Scientist: The target is an HPr family protein of the phosphotransferase system, from Spirochaetaceae, and the binder is a nanobody.
Target sequence: MITRELTVTNPKGIHVRPSGLLYKAALKHQSRIVLSKNGQQADCREIVMILALGAQQGDIITLQVEGPDEVEAAAEIEEIFSLNFMDTD
Starting nanobody: QVQLVESGGGLVQAGGSLRLSCAASGSISSINAMGWYRQAPGKQRELVATISTFGIIEYADSVKGRFTISRDNAKNTVYLQMNSLKPEDTAVYYCRHREKVGRSLEDYWGQGTQVTVSS

Backbone model:
Amino acid sequence: MITRELTVTNPKGIHVRPSGLLYKAALKHQSRIVLSKNGQQADCREIVMILALGAQQGDIITLQVEGPDEVEAAAEIEEIFSLNFMDTD
Amino acid sequence: QVQLVESGGGLVQAGGSLRLSCAASGSISSINAMGWYRQAPGKQRELVATISTFGIIEYADSVKGRFTISRDNAKNTVYLQMNSLKPEDTAVYYCRHREKVGRSLEDYWGQGTQVTVSS
Repeated sequence: MITRELTVTNPKGIHVRPSGLLYKAALKHQSRIVLSKNGQQADCREIVMILALGAQQGDIITLQVEGPDEVEAAAEIEEIFSLNFMDTD
Repeated sequence: QVQLVESGGGLVQAGGSLRLSCAASGSISSINAMGWYRQAPGKQRELVATISTFGIIEYADSVKGRFTISRDNAKNTVYLQMNSLKPEDTAVYYCRHREKVGRSLEDYWGQGTQVTVSS
């Protein structure tokens, strides 16, 4: 299992389009991808759960990835955060 | 420091196709996204398509299904295949290279290439 802490840096937070990127990344991988904020968890295969996090600029998000391709899956999620959600904000 | 070389613009009739290319050179970060923005006369520059090193892709809603972005990481080159072109696609298309440098995002822009779609 891989655990990371990621910061939301995009001004509008994780709204519909950023959530779509995380959802699509989760569909590419066999590993389970979970984001957590203040104890609230979101399985990234469920886009409504991602939206429900209500993640805003400056929030610290815990990423947990477990499965056969966890290294690649975690790296893809980290890239999305690093590139500020690919201009979806 | 990144330099961008754009090519592939021009004049085409509605329903036609064009392919844009943009090659990046210089000191290129391993975490980057490349793509195109466009600006029509009297409008703000808008995203068209972007693709990350990992192959994460985002399109503007107005081009989904008609445009396809791809990249060759070995050549640091991005391609935009534009099919089913409409007069509304007429704009200057700017290549954009965005990369993470420390804690900052850095943007580099091409000089732009004109795409004109006639009725």
No bench measurements stand behind any of this: the structures and the binding effects are all computational predictions. Counting residues sequentially along each chain, the first variant is p.Phe54Ile/p.Glu58Tyr, both swaps in CDR2. Does it strengthen or weaken the complex with the target?

Colleague: Weakens it, by prediction, so the starting design remains the template. The binder's Phe54 packs on the target's Ala75, Glu76 and Glu79; Ile54 loses Ala75 but keeps its backbone hydrogen bond to Glu79. Glu58 forms a salt bridge with the target's Arg17, while Tyr58 manages only a hydrogen bond there. Losing that charge pairing may explain part of the drop.

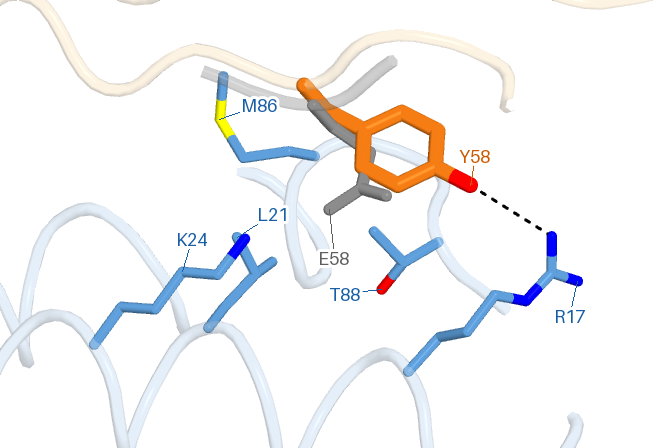
Close-up of p.Glu58Tyr with the target's Arg17, Leu21, Lys24, Met86 and Thr88; the old side chain is gray, the new one orange and the target's residues blue. Throughout, dashed lines are the polar contacts of just the one model drawn; some don't hold up in repeat predictions, and the text doesn't count them.

Scientist: Next is p.Ser52Asp/p.Arg96Ile, in CDR2 and CDR3. Does the pair cost us anything in binding to the target?

Colleague: Yes, a large loss is predicted, and the template stays. Ser52 hydrogen-bonds to the target's Glu79 and packs on Met86; Arg96 forms a salt bridge with the target's Asp87. The variant has no reliable modelled pose, so its new contacts can't be read. A likely factor is charge: Asp52 would bring a negative group towards Glu79, and Ile96 cannot pair with Asp87.

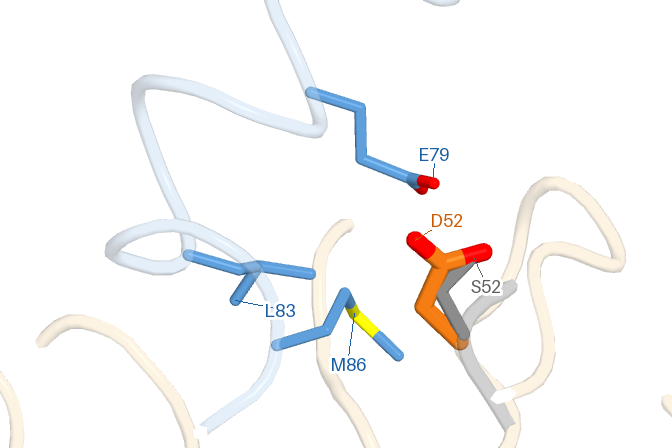
Close-up of p.Ser52Asp, laid onto the earlier design's pose, with the target's Glu79, Leu83 and Met86.

Scientist: Take p.Ser52Phe/p.Thr53Tyr, neighbours in CDR2. Does this variant weaken binding?

Colleague: No, it is predicted to strengthen it by a wide margin, and both swaps enter the template. Phe52 packs on the target's Leu21, Glu79, Ile80, Leu83 and Met86, where Ser52 reached only Glu79 and Met86. A nonpolar ring plausibly suits that largely nonpolar patch. Tyr53, like Thr53, makes only slight contact with Glu79, though the pair was never split. Tyr37 loses its hydrogen bond to the target's Asp87, and the backbone bond from Phe54 moves from Glu79 to Lys28.

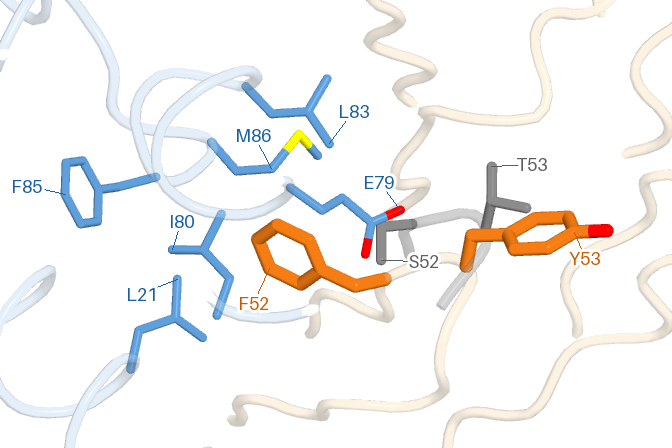
Close-up of p.Ser52Phe/p.Thr53Tyr with the target's Leu21, Glu79, Ile80, Leu83, Phe85 and Met86.

Scientist: On that template comes p.Phe54Leu/p.Leu105His, in CDR2 and CDR3. What is the direction of any change in binding to the target?

Colleague: Upward: binding is predicted to improve, and both swaps are carried forward. Leu54 still packs on the target's Ala75, Glu76 and Glu79, and its backbone now hydrogen-bonds to Glu79 as well as Lys28. His105 gives up Leu105's packing on Leu83 but gains a hydrogen bond to Asn84. Nearby, Ile56 now packs on the target's Ile80. Nothing here says which swap brings the gain.

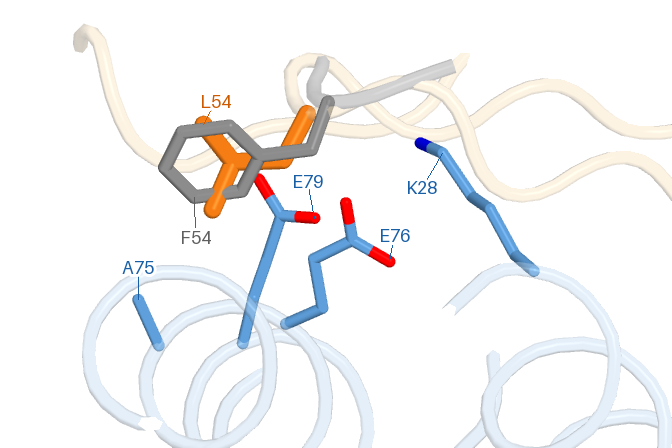
Close-up of p.Phe54Leu with the target's Lys28, Ala75, Glu76 and Glu79.

Scientist: Now p.Gly35Phe/p.Phe52Leu, in CDR1 and CDR2. Does it strengthen or weaken the complex with the target?

Colleague: Weakens it, and the predicted drop is large; the template is unchanged. Gly35 only grazes the target's Met86, whereas Phe52 covers the patch from Leu21 to Met86. The model finds no dependable placement for the variant. A bulky ring replacing glycine, which has no side chain, may simply not fit, but the effect of Leu52 is mixed in.

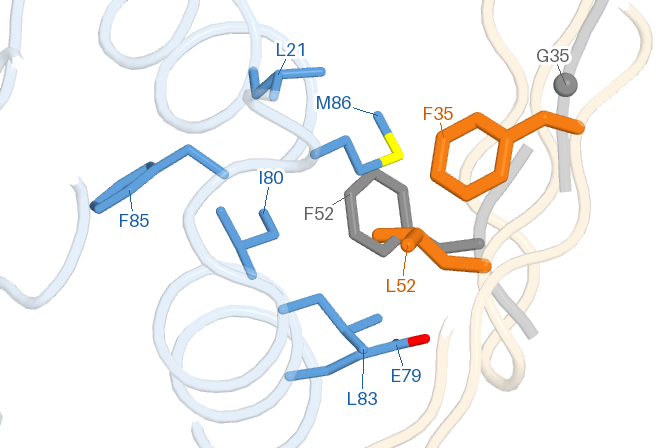
Close-up of p.Phe52Leu/p.Gly35Phe with the target's Leu21, Glu79, Ile80, Leu83, Phe85 and Met86.

Scientist: And p.Asn32Leu/p.Arg98Val, in CDR1 and CDR3? Does that cost us binding?

Colleague: Yes, heavily, according to the prediction, so neither swap is kept. Asn32 has only marginal contact with the target's Glu79 and Leu83. Arg98 does far more: it packs on Leu83 and Met86, hydrogen-bonds to the backbone of Leu83 and Asp87, and forms a salt bridge with Asp89. The variant's pose is too uncertain to interpret. Valine is much smaller than arginine and probably covers less of this surface.

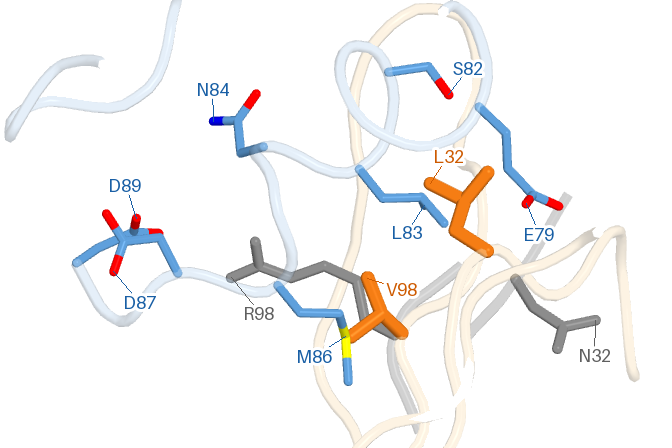
Close-up of p.Arg98Val/p.Asn32Leu, laid onto the earlier design's pose, with the target's Glu79, Ser82, Leu83, Asn84, Met86, Asp87 and Asp89.

Scientist: Consider p.Phe52Leu/p.His105Tyr, in CDR2 and CDR3. Does it weaken binding?

Colleague: Yes, and by a lot in the prediction; the template holds. Leu52 keeps the target's Glu79, Ile80 and Leu83 but loses Leu21 and Met86, perhaps because it is smaller than phenylalanine. Tyr105 retains His105's hydrogen bond and packing at Asn84, and Tyr53 gains a backbone hydrogen bond to Glu79. Those modest changes don't fully account for so large a loss.

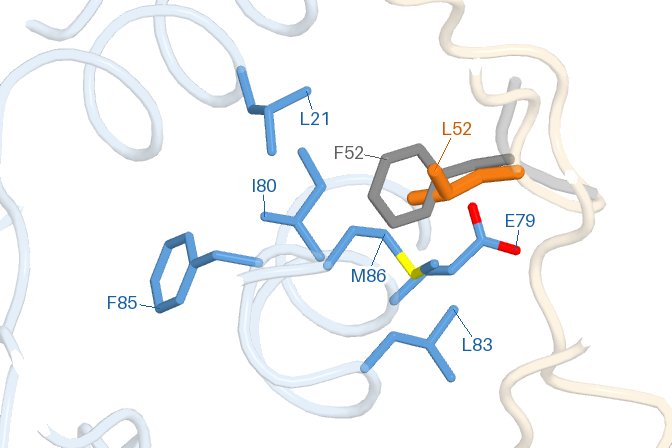
Close-up of p.Phe52Leu with the target's Leu21, Glu79, Ile80, Leu83, Phe85 and Met86.

Scientist: The same two positions again, as p.Phe52Thr/p.His105Leu. Which way does binding to the target move?

Colleague: No directional change is predicted, and the template stays as it is. Thr52 packs only on the target's Glu79 and Met86, but it hydrogen-bonds to Glu79, which may offset some of the lost packing. Leu105 trades the hydrogen bond to Asn84 for packing on Leu83 and Asn84. Thr50 and Arg96 both stop packing on Met86, so the level result hides several gains and losses.

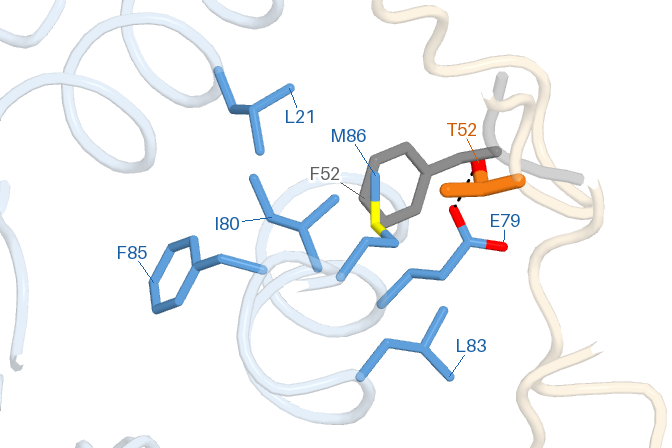
Close-up of p.Phe52Thr with the target's Leu21, Glu79, Ile80, Leu83, Phe85 and Met86.

Scientist: Then p.Phe52Ser/p.Glu58Arg, both in CDR2. Does it strengthen or weaken the complex?

Colleague: Weakens it, with a large predicted loss, and the template remains. Glu58 pairs with the target's Arg17 and packs on Leu21. Arg58 would set positive against positive at Arg17, a probable contributor. Ser52 also removes the ring from the nonpolar patch. No trustworthy pose emerges, so the two effects can't be separated.

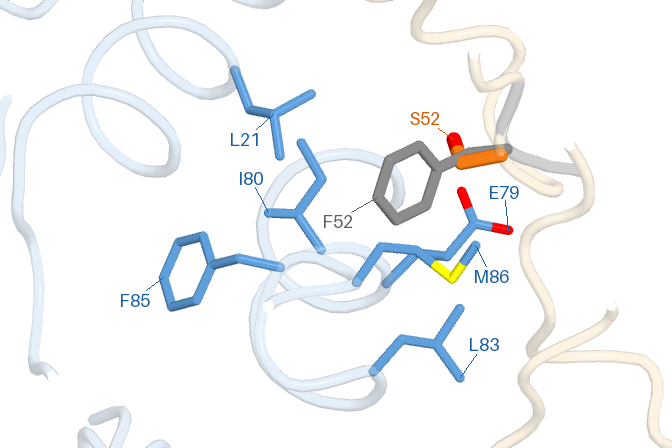
Close-up of p.Phe52Ser, laid onto the earlier design's pose, with the target's Leu21, Glu79, Ile80, Leu83, Phe85 and Met86.

Scientist: What about p.Asn32Tyr/p.Phe52Asn, in CDR1 and CDR2? Any cost in binding to the target?

Colleague: Yes, a severe one is predicted, and both swaps are dropped. Asn52 gives up the ring that packs on the target's Leu21, Ile80 and Leu83. That can't be the whole story, since Thr52, also small and polar, holds level beside Leu105. Tyr32 replaces a residue with little contact of its own. Without a settled pose, the contacts leave this result unexplained.

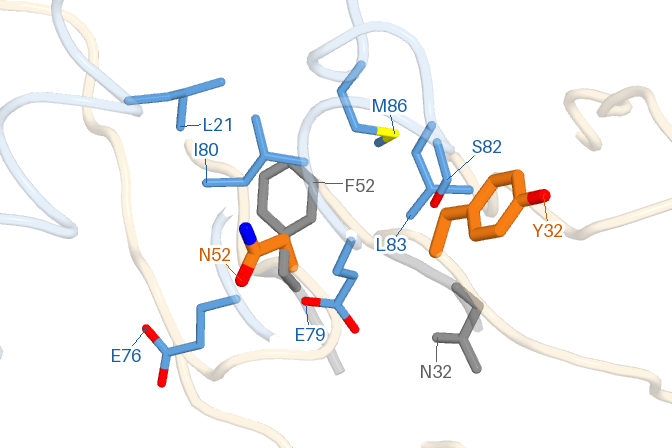
Close-up of p.Phe52Asn/p.Asn32Tyr, laid onto the earlier design's pose, with the target's Leu21, Glu76, Glu79, Ile80, Ser82, Leu83 and Met86.

Scientist: Next, p.Leu54Val/p.Ile56Lys, again in CDR2. Does this weaken binding?

Colleague: Yes, it does, with a large predicted drop; the template is untouched. Leu54 packs on the target's Ala75, Glu76 and Glu79, and Ile56 on Ala25, Glu76 and Ile80. Lys56 would put a charge beside nonpolar Ala25 and Ile80, which is probably unfavourable. The model can't place this variant with confidence, and the share due to Val54 is unknown.

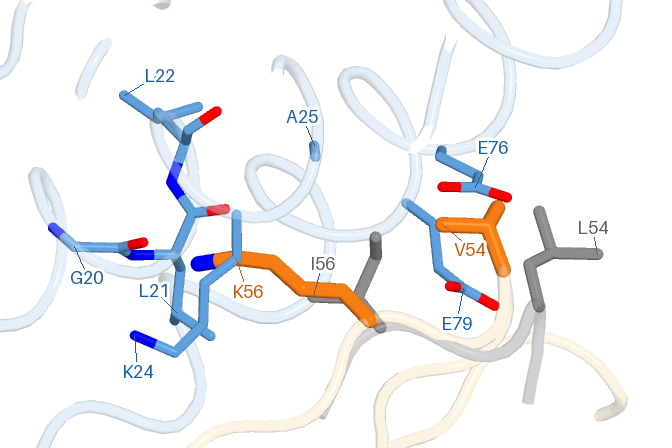
Close-up of p.Ile56Lys/p.Leu54Val, laid onto the earlier design's pose, with the target's Gly20, Leu21, Leu22, Lys24, Ala25, Glu76 and Glu79.

Scientist: For p.Leu54Asn/p.Ile57Asp, also in CDR2, what is the direction of change?

Colleague: Downward: binding is predicted to deteriorate sharply, and the template stands. Asn54 is polar where Leu54 packs on the target's Ala75 and its neighbours, a plausible mismatch. Ile57 lies at the edge, just touching Lys24. Asp57 might look suited to that positive residue, yet the pair fails to give a convincing pose.

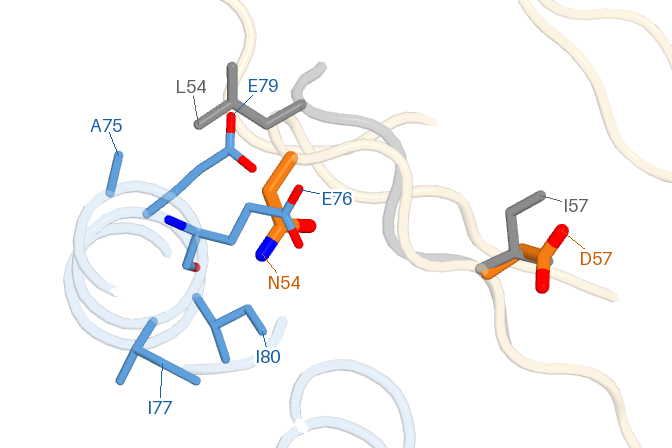
Close-up of p.Leu54Asn/p.Ile57Asp, laid onto the earlier design's pose, with the target's Ala75, Glu76, Ile77, Glu79 and Ile80.

Scientist: And p.Tyr53Asp/p.Ile56Tyr, in the same loop? Stronger or weaker complex?

Colleague: Weaker, and by a wide predicted margin, so the template is retained. Tyr56 actually gains contacts, packing on the target's Leu21 and Lys28 as well as Ala25, Glu76 and Ile80, and hydrogen-bonding to the backbone of Leu21 and Ala25. But Asp53 sits near Glu79, negative beside negative, which may be costly. Leu54 also loses its backbone hydrogen bond to Lys28.

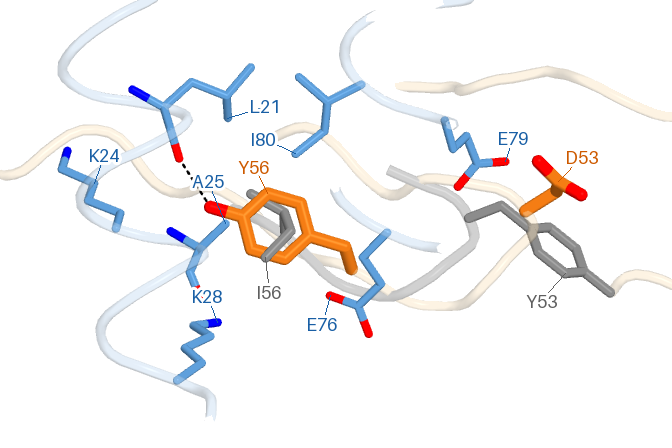
Close-up of p.Ile56Tyr/p.Tyr53Asp with the target's Leu21, Lys24, Ala25, Lys28, Glu76, Glu79 and Ile80.

Scientist: Try p.Phe52Met/p.Ile56Gln, two more CDR2 swaps. Does binding suffer?

Colleague: Yes, a large loss is predicted, and neither swap is adopted. Met52 drops the target's Leu21 and Met86 while keeping Glu79, Ile80 and Leu83. Gln56 gains hydrogen bonds to Lys28 and to the backbone of Leu21, but no longer packs on Glu76. Polar glutamine may sit poorly beside Ala25 and Ile80, though the contacts don't explain the size of the loss.

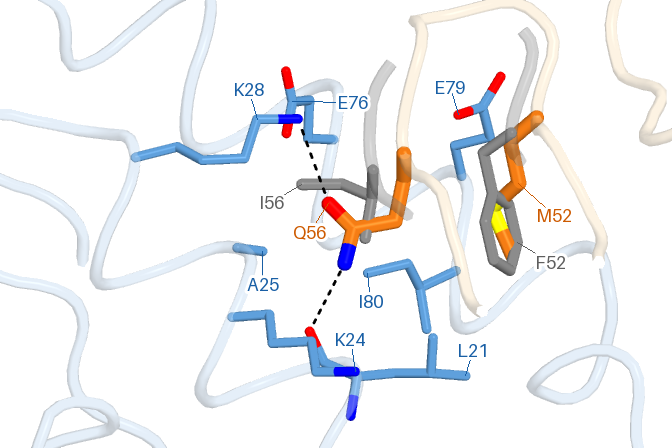
Close-up of p.Phe52Met/p.Ile56Gln with the target's Leu21, Lys24, Ala25, Lys28, Glu76, Glu79 and Ile80.

Scientist: Now p.Leu54Arg/p.Gly55Trp, still in CDR2. Does it weaken binding?

Colleague: Yes, markedly, in the prediction, and the template doesn't change. Arg54 forms salt bridges with the target's Glu72 and Glu79 and keeps Leu54's packing, losing only the backbone hydrogen bond to Glu79. Trp55, like Gly55, hardly meets Lys28. The contact list looks healthy, so it doesn't explain the fall; a bulky tryptophan in place of glycine may disturb the loop.

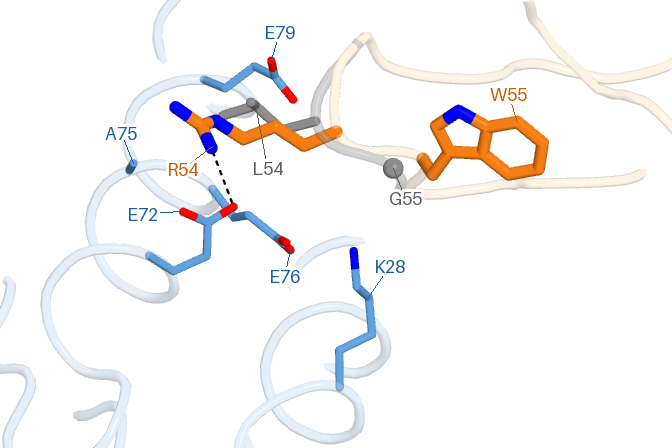
Close-up of p.Leu54Arg/p.Gly55Trp with the target's Lys28, Glu72, Ala75, Glu76 and Glu79.

Scientist: For p.Tyr53Thr/p.His105Leu, in CDR2 and CDR3, is there a direction to the change?

Colleague: None: binding is predicted to stay about level, and the template is kept. Thr53 brushes the target's Glu79 much as Tyr53 does. Leu105 swaps the hydrogen bond to Asn84 for packing on Leu83. Since Leu83 is nonpolar and Asn84 polar, either residue can plausibly find a partner here.

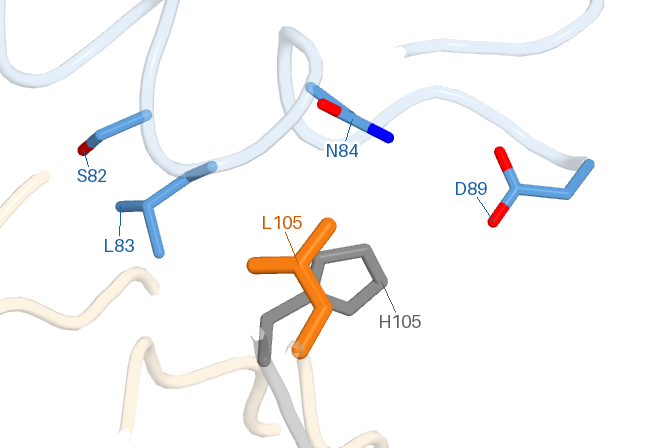
Close-up of p.His105Leu with the target's Ser82, Leu83, Asn84 and Asp89.

Scientist: Two CDR3 swaps now, p.Arg98Phe/p.Arg103Ser. Do they strengthen or weaken the complex with the target?

Colleague: They strengthen it, by prediction, and both join the template. Phe98 gives up Arg98's salt bridge with the target's Asp89 and its hydrogen bonds, but packs on Leu83, Met86 and Thr88. A large nonpolar ring probably suits Leu83 and Met86. Residue 103 has no steady target contact before or after, though its contribution isn't isolated. Arg96 now hydrogen-bonds to Thr88, Tyr53's backbone bonds to Glu79, and Lys100 packs on Ser82.

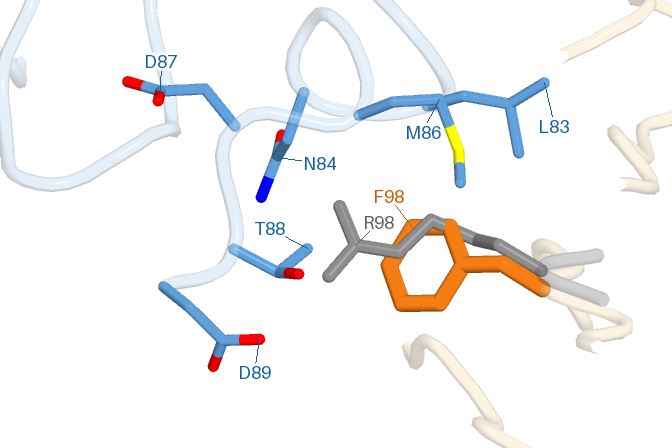
Close-up of p.Arg98Phe with the target's Leu83, Asn84, Met86, Asp87, Thr88 and Asp89.

Scientist: With that template, does p.Phe98Thr/p.His105Thr, again in CDR3, cost us anything?

Colleague: Yes, some binding is predicted to be lost, so Phe98 and His105 stay. Thr98 packs only on the target's Met86, losing Leu83 and Thr88, as expected of a smaller side chain. Thr105 keeps His105's hydrogen bond to the backbone of Ser82. Arg96's bond to Thr88 and Lys100's packing on Ser82 also disappear.

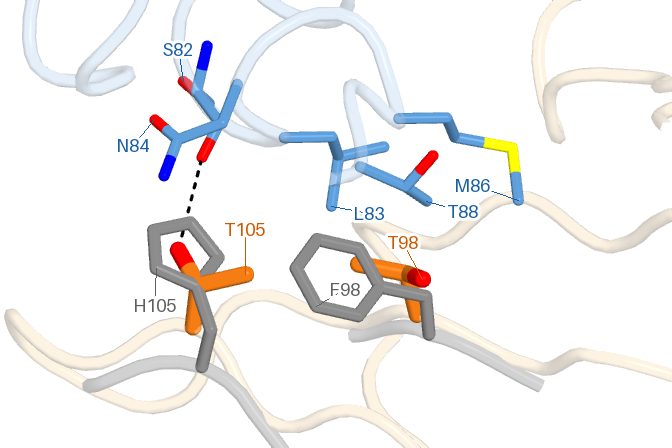
Close-up of p.Phe98Thr/p.His105Thr with the target's Ser82, Leu83, Asn84, Met86 and Thr88.

Scientist: And p.Ile31Val/p.Ile56His, in CDR1 and CDR2: does it weaken binding?

Colleague: Yes, it is predicted to, and the template stands. Val31 still packs on the target's Leu83. His56 keeps Ala25 and picks up Lys24, but loses Glu76 and Ile80, and Glu58 stops packing on Arg17. Histidine is more polar than isoleucine, so it may suit the nonpolar contact with Ile80 less well.

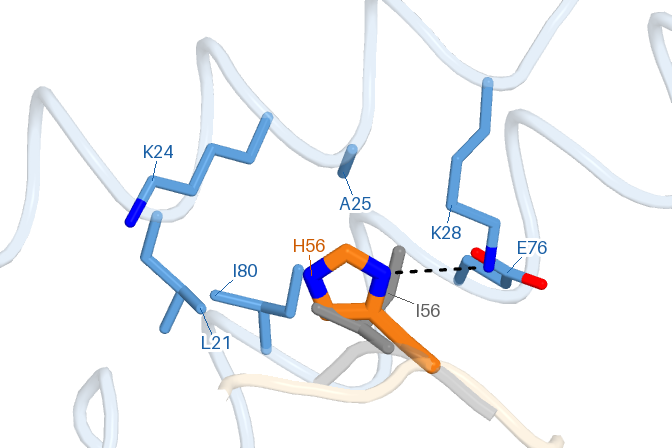
Close-up of p.Ile56His with the target's Leu21, Lys24, Ala25, Lys28, Glu76 and Ile80.

Scientist: So which design comes out on top?

Colleague: The template from the p.Arg98Phe/p.Arg103Ser variant, which also carries Phe52, Tyr53, Leu54 and His105. It is predicted to bind far better than the starting nanobody.
Best design: QVQLVESGGGLVQAGGSLRLSCAASGSISSINAMGWYRQAPGKQRELVATIFYLGIIEYADSVKGRFTISRDNAKNTVYLQMNSLKPEDTAVYYCRHFEKVGSSHEDYWGQGTQVTVSS

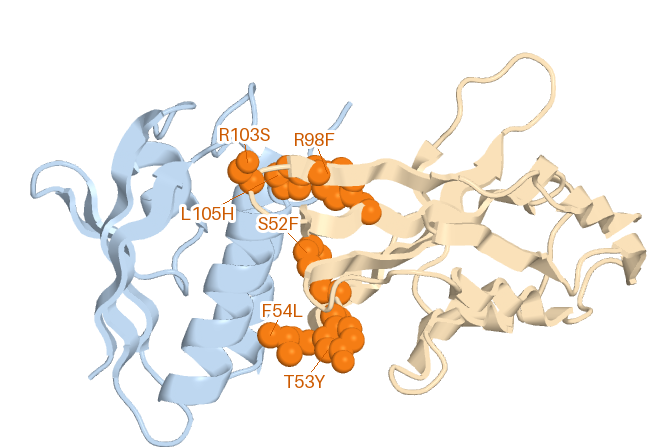
The whole final complex, with the target pale blue, the binder pale orange and the side chains that differ from the start shown as orange spheres.

Scientist: What does this target want from a binder, then?

Colleague: The predictions favor a nonpolar CDR2 and CDR3 surface with a few well-placed polar contacts. At binder position 52, phenylalanine spans the target's Leu21, Ile80, Leu83 and Met86. Threonine holds level alongside Leu105, but the variants with Leu, Met, Ser or Asn there all fall far behind, each with a second swap involved.

Leu54 and Ile56 serve the stretch around Ala25, Ala75, Glu76 and Ile80. Keep them aliphatic: the polar or charged replacements tried all lose, again in pairs. Extra hydrogen bonds or salt bridges there are no guarantee of a gain.

Position 98 favors a large aromatic for Leu83 and Met86; the Val and Thr variants do worse. Glu58 should stay negative to pair with Arg17, and Arg96 offers Thr88 a hydrogen bond. Position 53 accepts Tyr or Thr, but acid near Glu79 looks risky. Position 105 is forgiving, with His and Leu both workable. Ile31 and Ala33 add smaller contacts with Leu83 and Met86, and bulk at Gly35 or Gly55 is best avoided, though neither was tested alone.